# Mutations in a nanobody designed against a phage tail terminator family protein

The target was a phage tail terminator family protein from Eubacteriales, possibly a single domain of it.

Target sequence: MNTDQIMARVKEIISAAFPGEPIFVDRLPKDFQRPSFALELQKEAFADLNIALVQKTVTVLVTGFVAVNAYYDSSREELNRRQDRLMELFAGPSIRVDDRHPTVTANKGTGAPDFCEVQVTFSWSDTRPGYHDPDDMTDPVSASVPKIENYEGNINSSARNASGRTI

Starting nanobody (the binder; both chains numbered sequentially): QVQLQESGGGLVQPGGSLRLSCAASGSDFRIKMMGWYRQDPGKGRELVALIYTEDATNYAGSVKGRFTISRDNAKNTVYLEMSSLKPEDTAVYYCNAAARRPNEFTQAFWGQGTQVTVSS

Here is the predicted structure of the unmutated complex.
Amino acid sequence: MNTDQIMARVKEIISAAFPGEPIFVDRLPKDFQRPSFALELQKEAFADLNIALVQKTVTVLVTGFVAVNAYYDSSREELNRRQDRLMELFAGPSIRVDDRHPTVTANKGTGAPDFCEVQVTFSWSDTRPGYHDPDDMTDPVSASVPKIENYEGNINSSARNASGRTI
Amino acid sequence: QVQLQESGGGLVQPGGSLRLSCAASGSDFRIKMMGWYRQDPGKGRELVALIYTEDATNYAGSVKGRFTISRDNAKNTVYLEMSSLKPEDTAVYYCNAAARRPNEFTQAFWGQGTQVTVSS
Repeated sequence: MNTDQIMARVKEIISAAFPGEPIFVDRLPKDFQRPSFALELQKEAFADLNIALVQKTVTVLVTGFVAVNAYYDSSREELNRRQDRLMELFAGPSIRVDDRHPTVTANKGTGAPDFCEVQVTFSWSDTRPGYHDPDDMTDPVSASVPKIENYEGNINSSARNASGRTI
Repeated sequence: QVQLQESGGGLVQPGGSLRLSCAASGSDFRIKMMGWYRQDPGKGRELVALIYTEDATNYAGSVKGRFTISRDNAKNTVYLEMSSLKPEDTAVYYCNAAARRPNEFTQAFWGQGTQVTVSS
């Protein structure tokens, strides 16, 4: 699971809830349409849990644009409804992304007169890059390394013969 | 904090032109959007023009084709070029900025306003 998959999942969720509204990723076109959304990766942080695991945190900033009108007050009502709907979409404790279920939190900001903001933070743990658990036989590197185990008497070299002759 | 300093307002005849400027200052903030609103006495503030960091712009229908918003990133300054001015453009014009510190939500900042009067 990576940041591109998280961004795509956020876009998918918003698109399903707001059909027909454009969702821009990272850049706004010069004459961008309203109402609409913009997504940007705001933060990415890694912290070691142990030798095998890294805690990963990704924050996506969701900007919700409303139609531009001649009066500030009508835009405020639309902004509040749009922001509350975004909060509802990300209210659950986790969201499936690819084959993982990161924990999810959402926080809302005050925004500006023509847009609202919600931060959606995903958190999960992952295997440290390059780490291979020597006992995990589902890992191709670990599975390719021969292991010698003393089960059921299939012994070629070890202590069985130590009792006198191994010698 | 972001501080906004407006200038360029004044009295002008119908059909005339003015250029408004708004300089933003403040440490640790990155500006997402700057723009102009205007207010007639006894009414709410009306959107005039917005410009984002990507040079994306929006205009109120009443000023489209007559007003142009632009920015100078080196100076954190936004400009409103107003041409073909009409008496109905008379208002107090307010600079607005939406800015944030890294990893924080955006905050809105307002200037003190500059008077534009279009009269014979």

All structures and outcomes below were computed rather than measured, and may not reflect real binding.

## K32Y + A56F + E104Y

Binder K32 (CDR1) formed a salt bridge with target E117, hydrogen-bonded to T63 and lay against F115. Binder A56 (CDR2) contacted target L28 and F32, and E104 (CDR3) made a backbone hydrogen bond with Q42. Predicted binding worsened sharply, and the starting design remained the running best. The mutant could not be placed reliably on the target. Lost charge pairing or crowding at position 56 may have contributed, but the mutations were not separated.

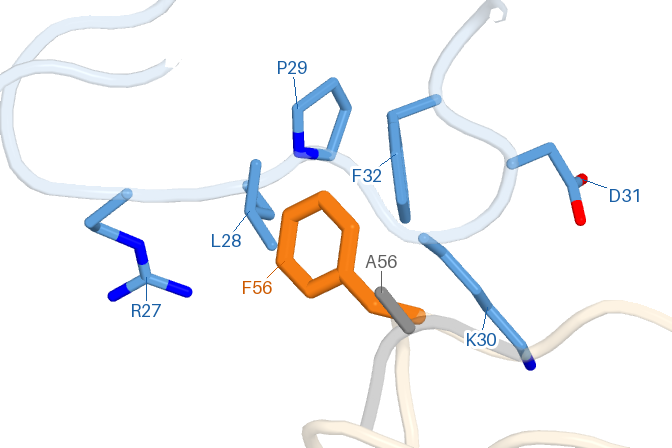
A56F overlaid on the earlier pose beside target R27 to F32, with the old side chain gray, the new one orange and target residues blue. Dashes in these pictures mark polar contacts in a single prediction; the description keeps to bonds found in a majority of the models.

## K32Y + E104I + A108Y

Binder K32 and E104 began with the same contacts, while A108 (CDR3) only grazed target G111. The predicted effect was strongly detrimental, and the mutant was discarded. Binder Y108 reached target G111, A112, F115 and E117, and I104 made backbone hydrogen bonds with Q42 and Q119. However, binder Y32 found no lasting partner and Y52 lost its hydrogen bonds to target R34 and D114, losses that probably outweighed the gains.

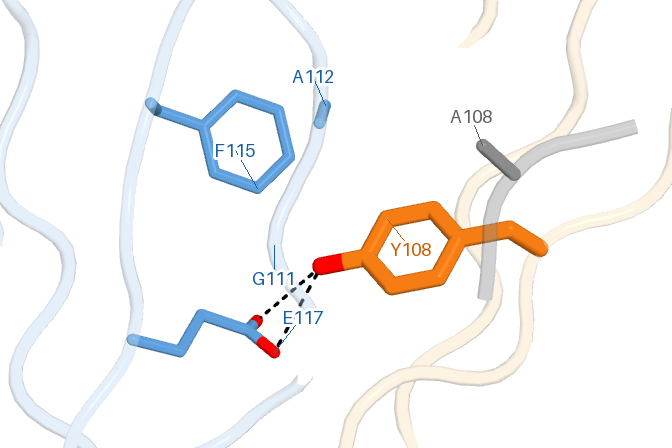
A108Y with target G111, A112, F115 and E117.

## E104K

Binder E104 held target Q42 through its backbone. With the charge reversed, the interaction was predicted to be essentially unaffected, and E104 was retained. K104 only brushed target Q42 and Q119, and binder N103 lost its backbone hydrogen bond to Q119. Charge here appeared to matter little, perhaps because neither side chain had a salt-bridge partner.

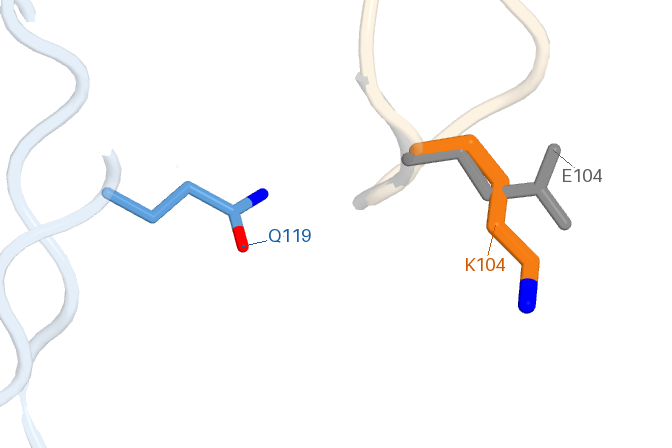
E104K with target Q119.

## N58I

Binder N58 (CDR2) contacted target F32 and V68 and hydrogen-bonded to R34, all loop residues. Predicted binding improved, and this mutant became the running best. I58 gave up the hydrogen bond and rested against target R34 and V68. Nonpolar contact with the valine and the arginine's aliphatic stem may have been the better trade in this background.

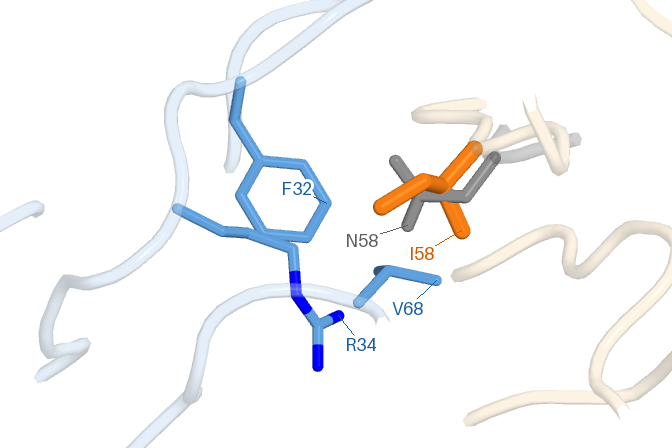
N58I with target F32, R34 and V68.

## N103Y

Binder N103 (CDR3) lay against target K43 and made a backbone hydrogen bond with Q119. The computed effect was neutral, so the running best stood. Y103 kept both interactions and added contact with target Q42. The ring fitted beside this polar strand, but apparently gained little there.

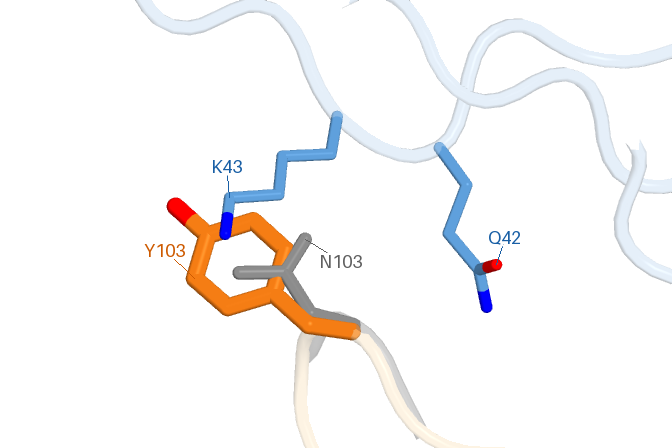
N103Y with target Q42 and K43.

## R100L

Binder R100 (CDR3) formed a salt bridge with E40 on a target strand. Under R100L the interaction was predicted to be disfavored, and arginine was kept. L100 scarcely reached target Q42 and L61. Binder R30 took over the pairing with E40, but this seemingly did not make up for losing the longer, charged side chain.

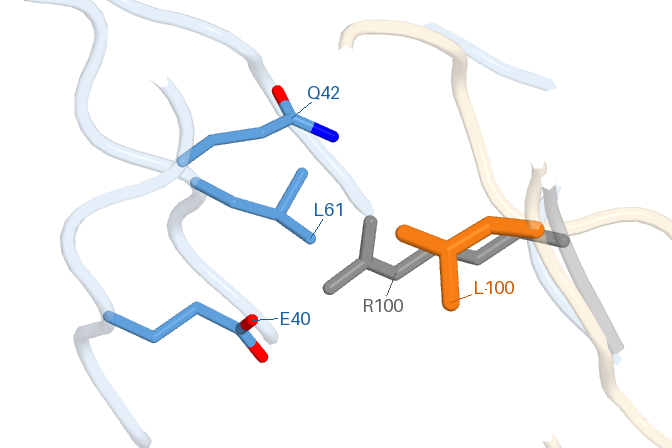
R100L with target E40, Q42 and L61.

## D55E

Binder D55 (CDR2) made only marginal contact with target K30. Predicted binding improved, making N58I + D55E the running best. E55 formed a salt bridge with K30, plausibly because its extra methylene brought the carboxylate within reach. Binder L47 and E54 also gained contacts, with target A70 and L28 respectively, so the benefit may not have been purely local.

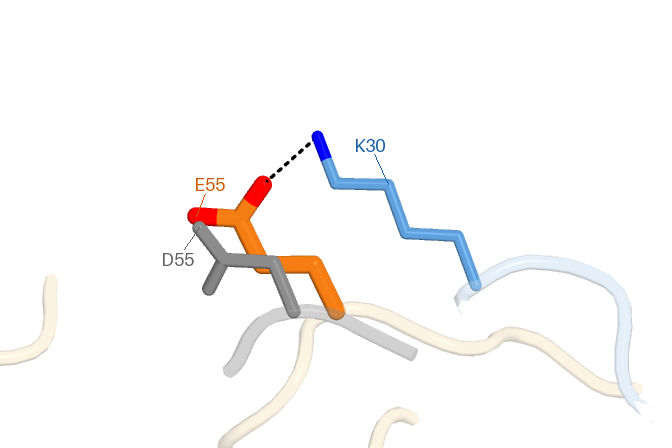
D55E with target K30.

## I58N

Binder I58, lying against target R34 and V68, was reverted to asparagine. The predicted effect was detrimental, and isoleucine stayed. N58 hydrogen-bonded to target R34 and the F32 backbone, but binder framework residues Y37 and R45 lost contact with target Y72, as did L47 with A70. The added polar bonds apparently did not compensate in this background.

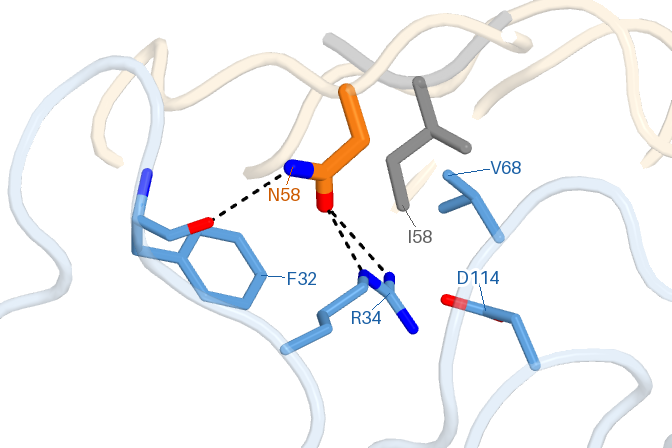
I58N with target F32, R34, V68 and D114.

## I58N + N103Y + T106S

Binder I58 contacted target R34 and V68, and N103 engaged K43 and Q119. Binder T106 (CDR3) lay against target F115 and made backbone and side-chain hydrogen bonds with E117. The interaction was predicted to be favored, and the new running best was the starting design with D55E + N103Y + T106S.

Binder N58 again bonded to target R34 and F32, Y103 added Q42, and S106 preserved the threonine's interactions with one methyl group fewer. The contacts did not explain the gain. Singly, I58N had been unfavorable and N103Y neutral in an earlier background, but T106S was never tested alone, so its effect could not be separated from that of the combination.

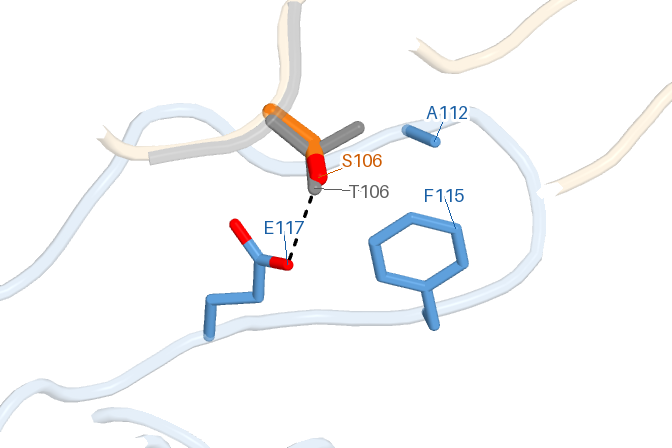
T106S with target A112, F115 and E117.

## K32W + T57Y + N58T

Binder K32 engaged target T63, F115 and E117, T57 (CDR2) skimmed D31 and F32, and N58 bonded to F32 and R34 while touching V68. Predicted binding worsened greatly, and none of the mutations was kept. No dependable binding geometry emerged. Disturbing two polar attachments while adding two bulky rings may have been too much for the interface.

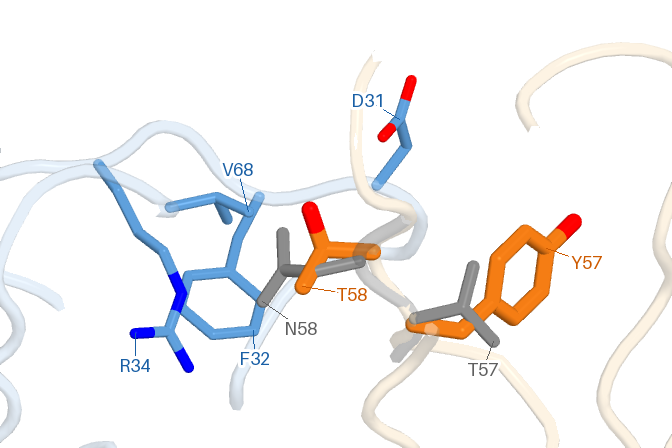
N58T and T57Y overlaid on the earlier pose, with target D31, F32, R34 and V68.

## A56R

Binder A56 nestled against target L28, K30 and F32. The computed effect was severely detrimental, and alanine was retained. The mutant had no well-defined position on the target. This loop probably left little room for a large side chain, and nearby target R27 and K30 may also have repelled a positive charge.

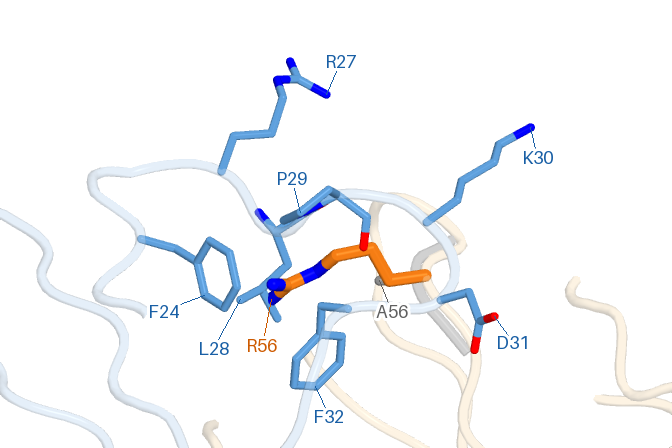
A56R overlaid on the earlier pose, with target F24 and R27 to F32.

## A56L + Y59F + E104M

Binder A56 occupied the same niche, Y59 (CDR2) lightly touched target V68, and E104 made its backbone bond with Q42. The interaction was predicted to be strongly disfavored, leaving the running best unchanged. Binder M104 kept the backbone bond, but F59 had no consistent partner. Binder L56 touched target L28 and K30 without F32, and N58 lost its side-chain contact with F32 and its hydrogen bond to R34. Crowding at position 56 would fit these changes, although L56 was not isolated.

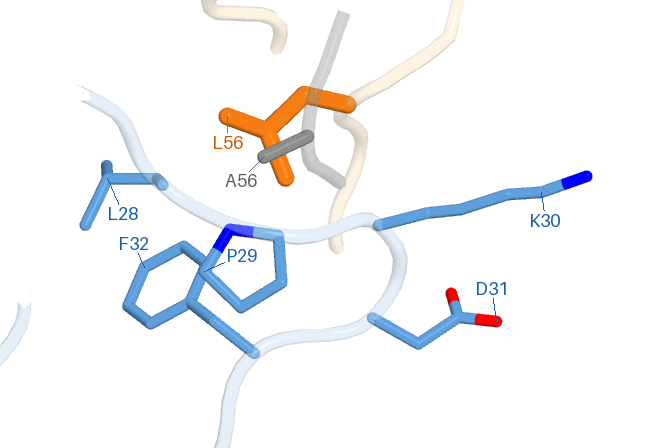
A56L with target L28 to F32.

## A108Y

Binder A108 sat just within reach of target G111, A112 and P113. Predicted binding worsened, and the mutation was dropped. Y108 made fuller contact with all three residues, so the contacts did not account for the decline. A rigid ring may have fitted this loop awkwardly.

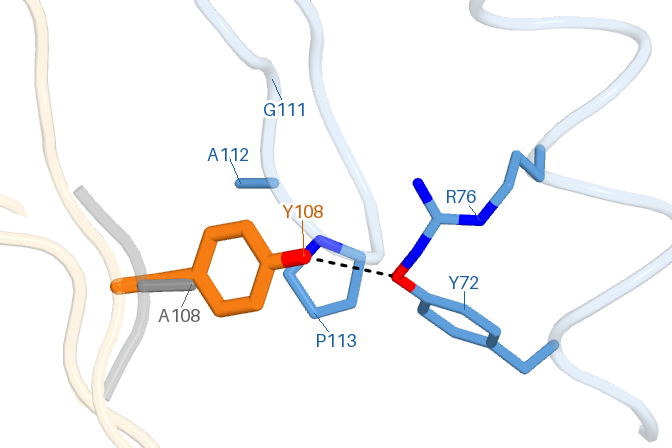
A108Y with target Y72, R76, G111, A112 and P113.

## E55D

In the running best, binder E55 now only grazed target K30. The predicted effect of shortening it was neutral, and E55 remained. D55 was similarly peripheral, while binder E54 gained a salt bridge with target R27. The earlier advantage of glutamate thus seemed to depend on the surrounding sequence.

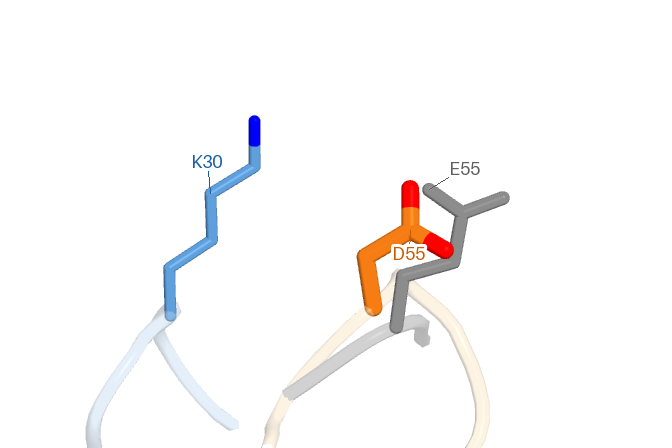
E55D with target K30.

## A108L

Binder A108 again began at the edge of target G111 to P113. The interaction was predicted to be largely unaffected, and alanine was kept. L108 contacted target A112 and P113, and the binder framework gained contacts with A70 and Y72. Binder Y52 and N58 meanwhile loosened their hold on target R34, so gains and losses may have cancelled.

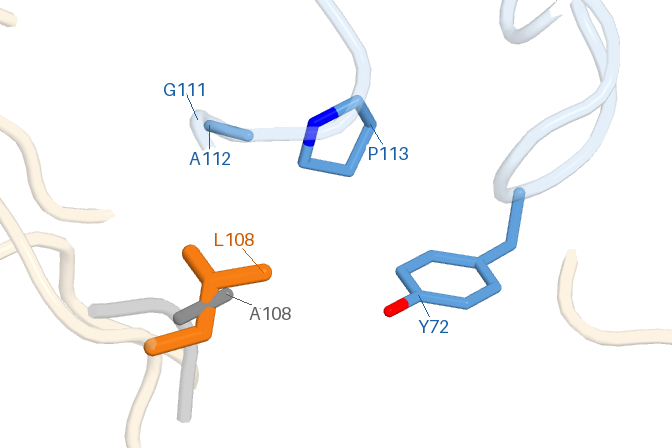
A108L with target Y72, G111, A112 and P113.

## L50T + Y52W + A98R

Binder L50 (CDR2) contacted target D114, and A98 (CDR3) contacted F115. Binder Y52 (CDR2) lay among target L28, F32, F65 and F115 and hydrogen-bonded to R34 and D114. Predicted binding worsened markedly, and the mutant was set aside. Its placement on the target was uncertain. Tryptophan lacks the tyrosine hydroxyl and arginine needs far more room than alanine, but no single mutation could be blamed.

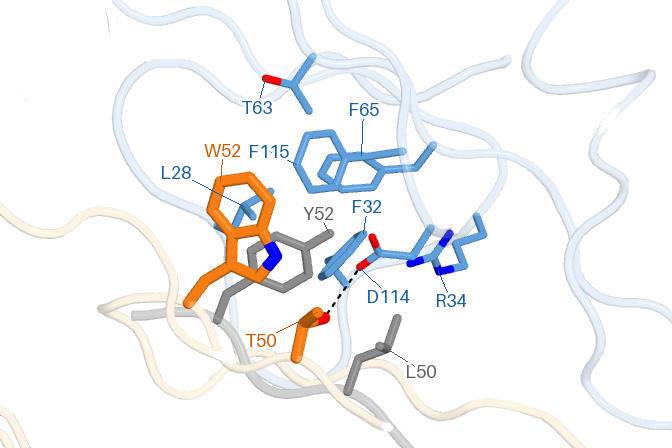
Y52W and L50T with target L28, F32, R34, T63, F65, D114 and F115.

## Y52R

Binder Y52, in its largely aromatic pocket beside target R34 and D114, was replaced alone. The computed effect was strongly detrimental, and tyrosine was retained. R52 held no persistent contact, the binder shifted, and its K32 lost target T63, F115 and E117. The tyrosine probably anchored the pose by combining nonpolar packing with hydrogen bonding.

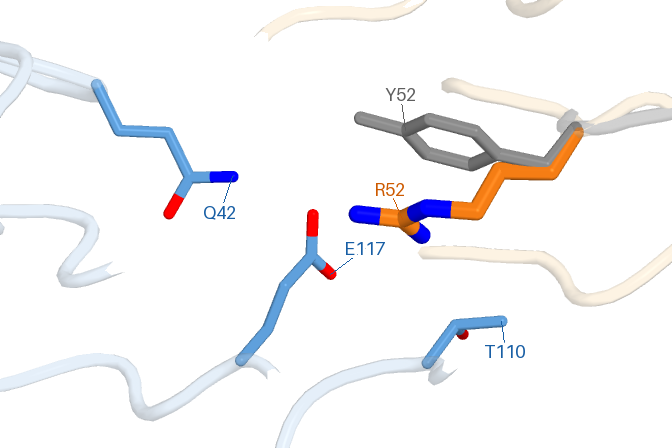
Y52R with the old binder overlaid on the new pose, and target Q42, T110 and E117.

## Final design and target preferences

The best design overall carried D55E + N103Y + T106S. It was predicted to bind far better than the starting nanobody, with a confidently modelled interface.

Final sequence: QVQLQESGGGLVQPGGSLRLSCAASGSDFRIKMMGWYRQDPGKGRELVALIYTEEATNYAGSVKGRFTISRDNAKNTVYLEMSSLKPEDTAVYYCNAAARRPYEFSQAFWGQGTQVTVSS

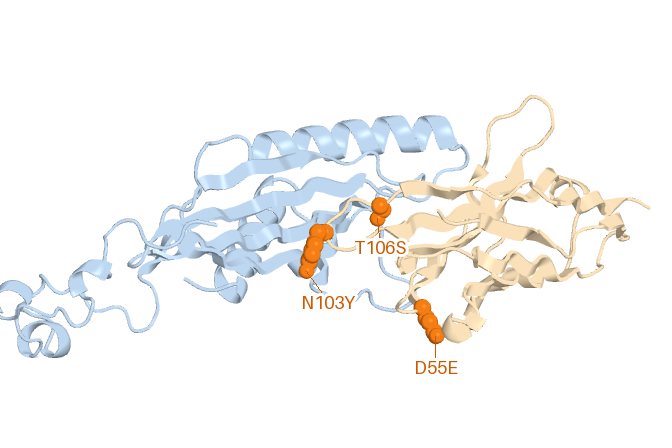
The final complex, with the target pale blue, the binder pale orange and side chains that differ from the start as orange spheres.

The predictions favored tyrosine at binder position 52, among target L28, F32, F65 and F115, and a small residue at 56 against the L28 to F32 loop. They also favored positive side chains facing the target's acidic strand residues: R100 at E40 and probably K32 at E117, although K32 was only replaced in combinations. Binder F105 spanned target L61, N107 to G109 and E117 to Q119, suggesting an aromatic anchor, but was never mutated.

A small hydroxyl side chain at binder position 106 suited target E117, and either acidic residue was acceptable at 55, near target K30. Position 58 preferred isoleucine in earlier backgrounds, yet held asparagine in the best combination. Position 103 accepted asparagine or tyrosine, and 104 tolerated charge reversal.

The predictions argued against arginine at binder position 52, bulk at 56, leucine at 100 and tyrosine at 108. Every combination that replaced K32 with an aromatic residue also fared poorly. Extra contact at the rim was not in itself enough to improve predicted binding.